Student: The target is an FKBP-type peptidyl-prolyl cis-trans isomerase from Comamonas.

Target sequence: MQWASVRAFLWALPSLFLALSGTAAAEVHSNGLIFESLVQGTGPSPTASDVIKVHYRGYFPDSGKEFDSSYARNRPIEFPLGSVIACWQEGTQRMRVGGKARFTCPPSLAYGTRGSGRVIPPNATLSFDVELLGIQGR

Starting minibinder: MTEEEEREKKKKALEKWIEKYLKKQGLDPNDPEFDEILKMDFYGIPGQVDEKLHEAVKEYKERKKQ

Modelled complex:
Amino acid sequence: MQWASVRAFLWALPSLFLALSGTAAAEVHSNGLIFESLVQGTGPSPTASDVIKVHYRGYFPDSGKEFDSSYARNRPIEFPLGSVIACWQEGTQRMRVGGKARFTCPPSLAYGTRGSGRVIPPNATLSFDVELLGIQGR
Amino acid sequence: MTEEEEREKKKKALEKWIEKYLKKQGLDPNDPEFDEILKMDFYGIPGQVDEKLHEAVKEYKERKKQ
């Protein structure tokens, strides 16, 4: 009675993920967005007209250098989703409240050839780790 | 949608949100003291909007003390 079939393999899989399958596989979208769910949320998903509450850090993926962080201020931020770069608009709508995700944003979904002030150079690819804490009024 | 149209749409959404925030603080969005922040172009960096808005409200309330 030695069923080595699916033995330890089955035992090892389920212990780490309670919600969804817990896959951390990055999704590479045709517009260049790379989306990776780090923690699956259970609440609602934002729409383009929502005000969302997040913790986040933004960094350059090639160096790891941080350029912005709500954690550095020790306070989440709230903002209208319609006022931010397209990468965030698309990425956060793929999330549910309570979740954490990583967006890697090509320049076309971020600040393009213009960049943004002294912080974001032209043609920058950006990464964000985003914790979706809530949606205002929902 | 052109880049210019998208930028204007984001700017309008931000202005609307700032007006709502000011009203929630018991402040008048039409008060000229807020014209500077309502005219700022915060295209891009969410943390900058949050910092500038909190600073503006704090400064306003400080000037109105007494």

All structures and binding effects here are inferred by computation rather than measured. How does the binder mutant K10R+Y21R fare?

Tutor: It is a predicted gain and becomes the incumbent. In the binder's first helix, Lys10 lies against target Gly82, Ser83 and Val84, whereas Arg10 trades Gly82 for Ile85. Tyr21 has no lasting contact, and Arg21 just grazes target Glu78. Binder Glu3 also picks up hydrogen bonds to target Thr113. Neither replacement can be credited alone.

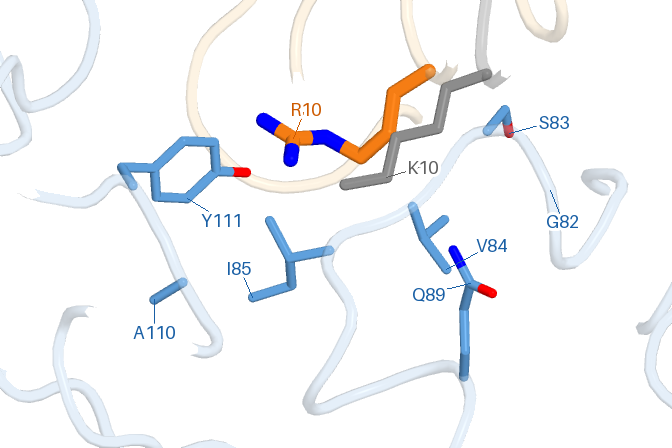
K10R near target Gly82 to Ile85, with the old side chain gray, the new one orange and target residues blue. These views use one predicted model apiece and draw its polar contacts as dashes; only those that persist from model to model count as bonds in the text.

Student: What about A13I+L14Y+F42W?

Tutor: The calculation favors it, so all three are carried forward. In the first helix, Ile13 keeps alanine's contacts with target Gly82 and Ser83 and also reaches Pro80, plausibly filling spare room. Tyr14 meets target Ser83 as leucine does. In the binder's loop, Trp42 brushes that serine, where phenylalanine has no stable partner. Nearby, binder Gly44 gains a backbone hydrogen bond with target Ile85.

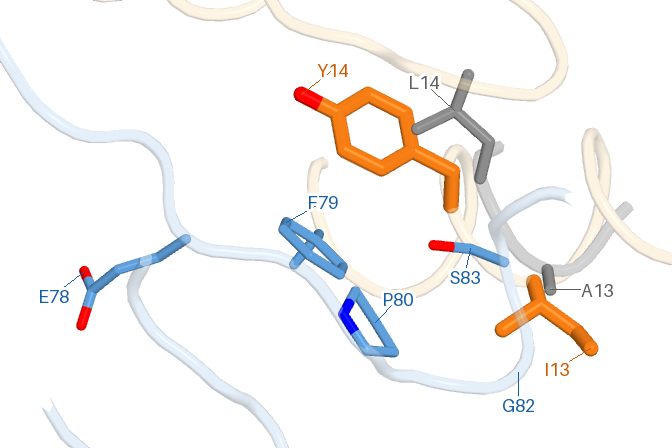
A13I and L14Y beside target Phe79, Pro80, Gly82 and Ser83.

Student: And Y14H on that incumbent?

Tutor: It is expected to reduce affinity. Tyrosine rests on target Ser83, while the smaller, more polar histidine hardly reaches it. Binder Gly44 and Ile45 also lose target Ile85, so the larger ring may help seat the loop.

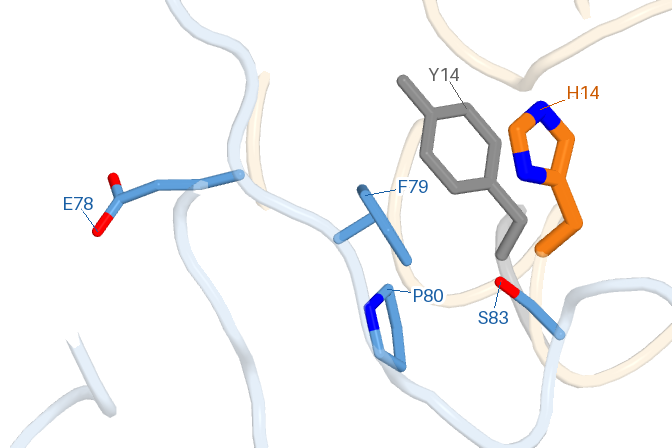
Y14H with target Phe79, Pro80 and Ser83.

Student: What does R10S do?

Tutor: This mutant is less likely to bind, by the model. Arginine stretches along target Ser83, Val84 and Ile85, but serine reaches only Ser83. Binder Trp42 gains contacts there, while binder Ile45 loses target Ile85 and Trp88. Side-chain length seems to matter at position 10.

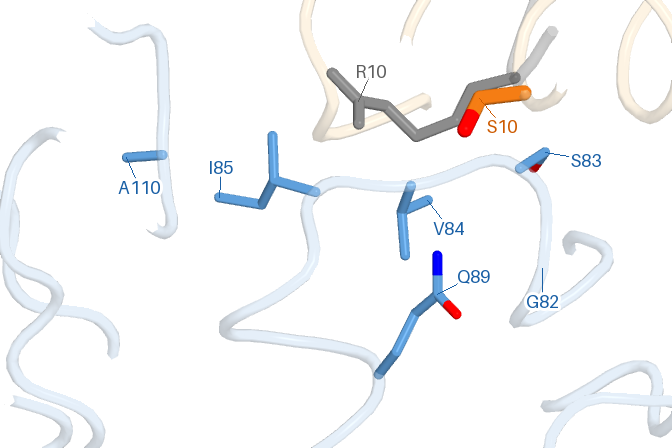
R10S near target Ser83, Val84 and Ile85.

Student: How does R10W+W17I+G44I compare?

Tutor: It is a large predicted loss, with no reliable placement on the target to examine. In the incumbent, Arg10 runs along target Ser83 to Ile85, Trp17 covers target Val51 and Glu78 to Pro80, and Gly44 bonds to the target's backbone. Crowding at 10 or 44, or the missing ring at 17, could each be responsible.

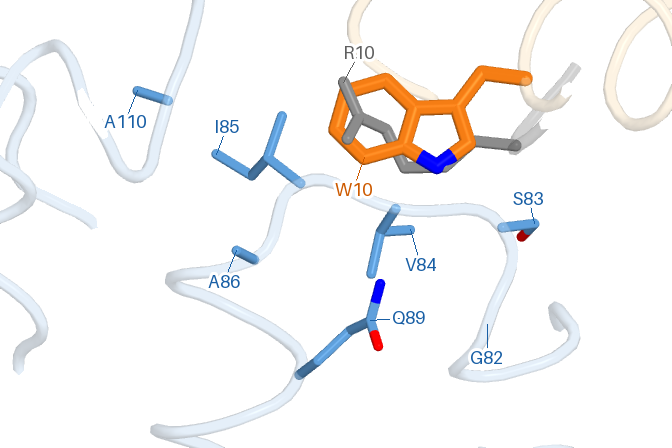
R10W beside target Ser83, Val84 and Ile85.

Student: And E3D+R10L+I13L?

Tutor: The calculation strongly disfavors it. Early in the first helix, the shorter Asp3 loses glutamate's contact with target Gly112 and hydrogen bonds to Thr113. Leu10 and Leu13 each retain only target Ser83, giving up Val84 and Ile85, and Pro80 and Gly82, respectively. Hydrophobicity apparently cannot substitute for reach and shape, though the individual effects are unresolved.

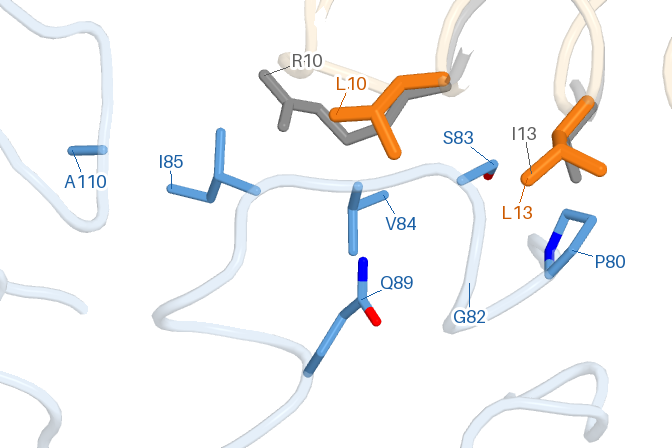
R10L and I13L near target Pro80 and Gly82 to Ile85.

Student: What happens with Q48N?

Tutor: It is predicted to boost binding and becomes the incumbent. In the binder's third helix, Gln48 only skims target Arg73, and Asn48 has no persistent contact. A salt bridge appears elsewhere, between binder Arg21 and target Glu78, but the local contacts do not explain the gain.

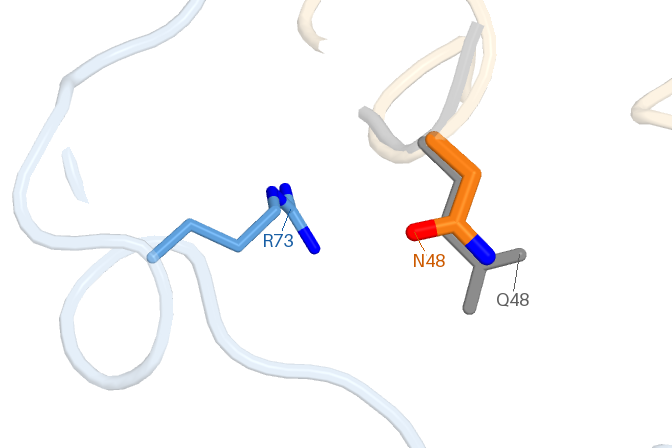
Q48N with target Arg73.

Student: What about P46I?

Tutor: That is a predicted loss. The loop's Pro46 sits against target Ile77, whereas isoleucine meets Phe79 and Val84. Binder Gly44 and Ile45 part from target Ile85, and the Arg21 salt bridge goes. Proline restricts backbone motion, so it may hold the loop in a shape that fits.

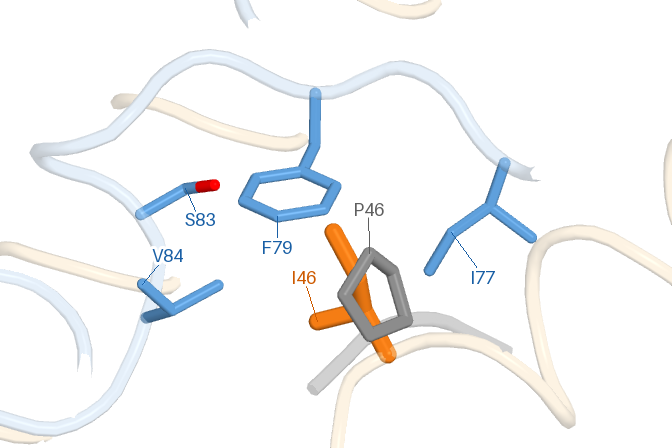
P46I among target Ile77, Phe79 and Val84.

Student: And N48W?

Tutor: It is expected to reduce affinity. Where asparagine has no regular partner, tryptophan makes only glancing contact with target Asp68 and Arg73. Binder Asp50 loses a backbone hydrogen bond to target Arg75, and Arg21 loses its salt bridge. Since asparagine outdoes both glutamine and tryptophan, this position may suit a compact side chain.

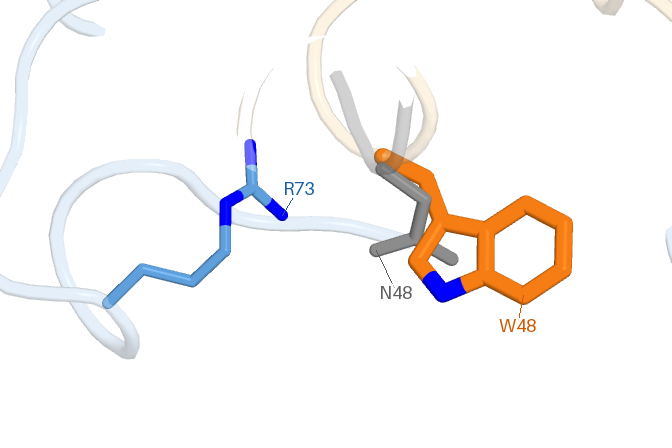
N48W near target Arg73.

Student: How does Y14N fare?

Tutor: It is predicted to diminish binding sharply. In the current incumbent, Tyr14 lies against target Phe79 and Ser83. Asparagine hydrogen-bonds to Ser83 but leaves Phe79, and the binder's loop again lets go of target Ile85. Together with histidine, this suggests that a broad aromatic surface is worth more here than added hydrogen bonds.

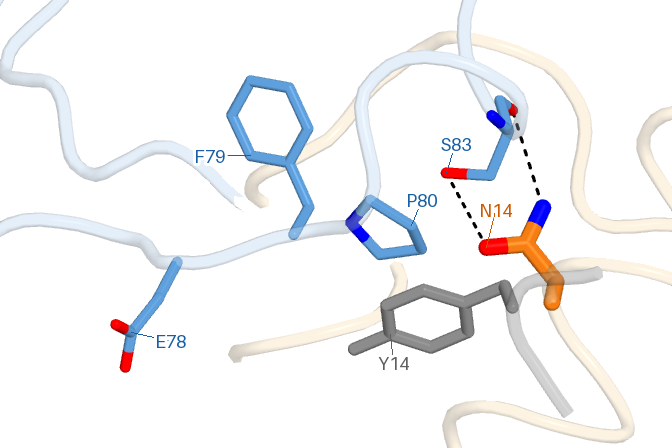
Y14N beside target Phe79 and Ser83.

Student: What does E3N do?

Tutor: Predicted binding is essentially unchanged, and the incumbent stays. Asparagine gives up glutamate's contacts with target Gly112 and Thr113, hydrogen bonds included, and the Arg21 salt bridge also disappears. Those interactions seem dispensable here, perhaps because water competes well for exposed polar groups. This hints that position 3 is not the main problem in E3D+R10L+I13L.

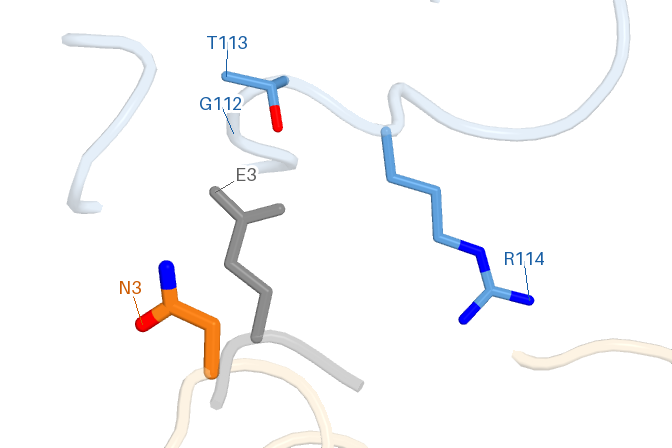
E3N with target Gly112, Thr113 and Arg114.

Student: And W17F?

Tutor: This mutant is more likely to bind, by the model, and takes over as the incumbent. Phenylalanine covers the same target residues as tryptophan: Val51, Glu78, Phe79 and Pro80. Binder Arg21 now nestles against target Glu78, Asp41 meets target Gly117, and Trp42 gains a backbone hydrogen bond to target Tyr111. Binder Glu3 loses its hydrogen bonds, and Ile45 leaves target Ile85. The smaller ring may fit this largely nonpolar patch more comfortably.

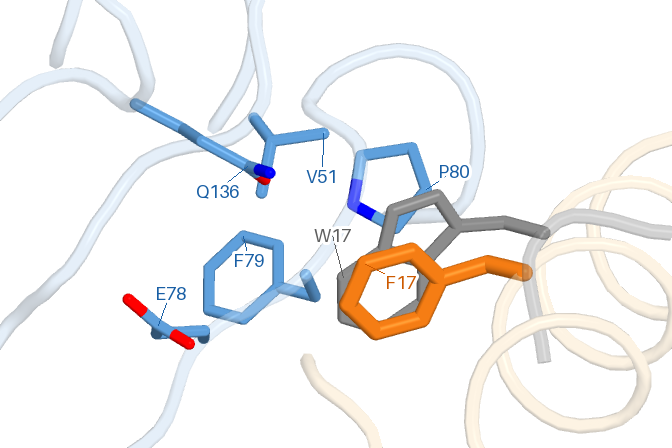
W17F against target Val51, Glu78, Phe79 and Pro80.

Student: What about R10Y+D41N?

Tutor: It is heavily disfavored by the calculation, which yields no trustworthy bound arrangement. In the incumbent, Arg10 touches target Ser83 and Val84, and the loop's Asp41 touches target Gly117. Both mutants with a ring at position 10 fare badly, suggesting poor tolerance of rigid bulk, but each carries other replacements.

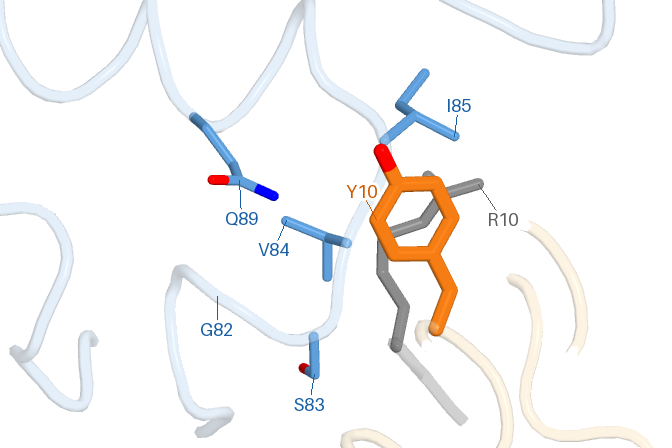
R10Y near target Ser83 and Val84, with the mutant overlaid on the earlier design's pose.

Student: How does F17M compare?

Tutor: It is expected to reduce affinity greatly. Methionine keeps target Phe79 and Pro80 but loses Val51 and Glu78. Binder Tyr14 also leaves target Phe79, and Arg21 loses its salt bridge. A flexible chain probably cannot cover this patch as the flat rings of phenylalanine and tryptophan do.

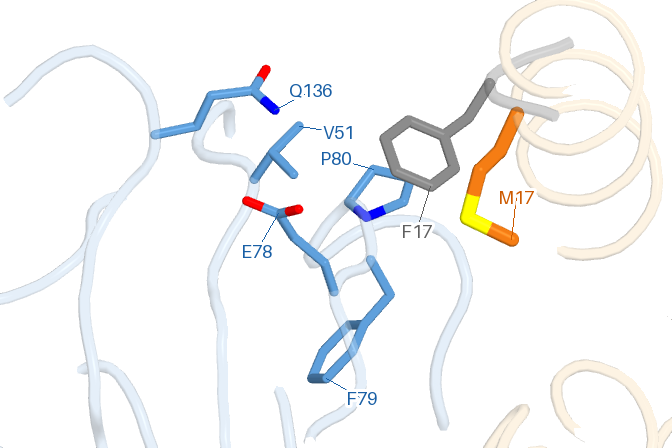
F17M with target Val51, Glu78, Phe79 and Pro80.

Student: And I13M+R21Q+G44Q?

Tutor: It is a large predicted loss, and the binder shifts on the target. Met13 keeps target Gly82 and Ser83 but misses Pro80. The neutral Gln21 loses arginine's salt bridge to target Glu78 and hydrogen bond to Gln136. Gln44 only brushes target Tyr111 and Ser116, without glycine's backbone bonds to Ile85 and Tyr111. A side chain at 44 may obstruct that close approach, but no mutant tests this alone.

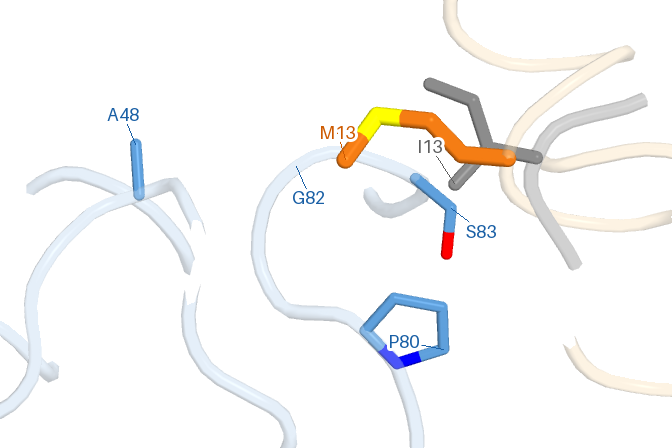
I13M near target Pro80, Gly82 and Ser83.

Student: What happens with H54D?

Tutor: It is far less likely to bind, by the model. In the third helix, His54 lies against target Arg75, and aspartate forms a salt bridge with it instead. Binder Asp50 and Glu51 already pair with that arginine, so another acid may crowd negative charge while sacrificing the ring's contact. Farther away, binder Arg21 loses target Glu78 and Asp41 loses target Gly117.

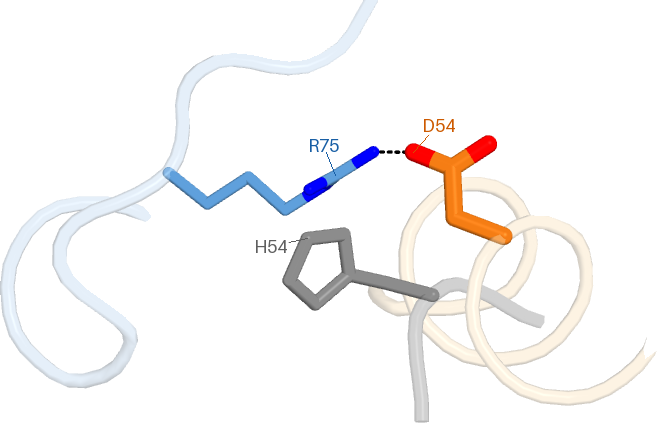
H54D beside target Arg75.

Student: What about Y43L?

Tutor: It is predicted to diminish binding, so Tyr43 stays. From the binder's loop, tyrosine reaches target Phe67, Val119 and Ile120, while leucine meets Tyr111 and Ser116 instead. Binder Trp42 also loses its backbone bond to target Tyr111. The longer aromatic side chain seems necessary to reach that hydrophobic cluster.

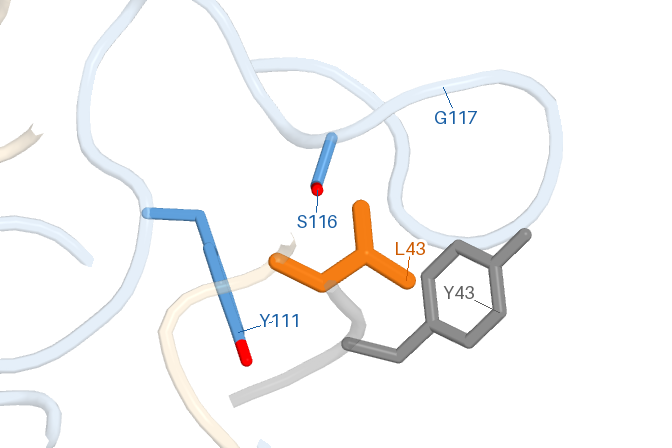
Y43L near target Tyr111, Ser116 and Gly117, with the old binder overlaid on the new pose.

Student: Which design comes out best overall?

Tutor: The one carrying K10R+A13I+L14Y+W17F+Y21R+F42W+Q48N. It is a large predicted gain over the start, and its interface is modelled with confidence.

Final sequence: MTEEEEREKRKKIYEKFIEKRLKKQGLDPNDPEFDEILKMDWYGIPGNVDEKLHEAVKEYKERKKQ

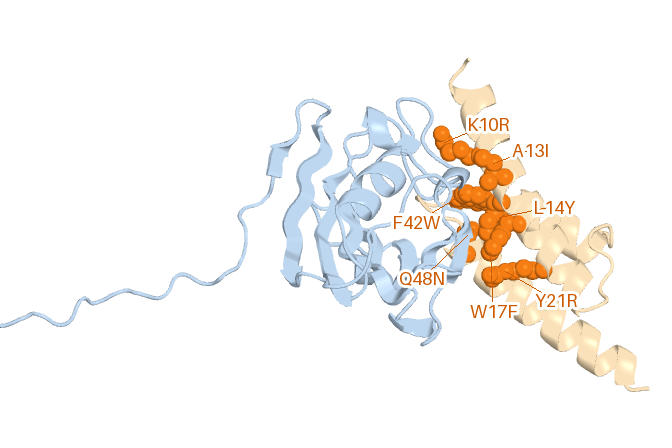
The whole final complex, with the target pale blue, the binder pale orange and side chains that differ from the start as orange spheres.

Student: So what does this target want from a binder?

Tutor: On the first helix, the predictions favor aromatic rings over the target's Val51 and Glu78 to Ser83 surface: phenylalanine at 17 and tyrosine at 14. They favor a long, flexible arginine at 10, alongside target Ser83 and Val84. Ile13 against target Pro80 and Arg21 opposite target Glu78 belong to the favored set, though neither is tested alone.

In the loop, they favor Tyr43 reaching target Phe67, Val119 and Ile120, and a rigid Pro46. Between these, Gly44 supplies backbone hydrogen bonds and Ile45 sits among target Tyr56, Ile77, Phe79, Val84 and Trp88, although their individual importance is unresolved. On the third helix, they favor a compact Asn48 and histidine at 54, with binder Asp50 and Glu51 pairing with the target's nearby arginines.

They argue against shortening Arg10, putting smaller polar residues at 14, removing the ring at 17 or 43, and adding bulk at 48 or an acid at 54. Rings at 10 and side chains at 44 are suspect on combined mutants only. A new hydrogen bond or salt bridge at the expense of a well-seated ring is a trade the predictions disfavor.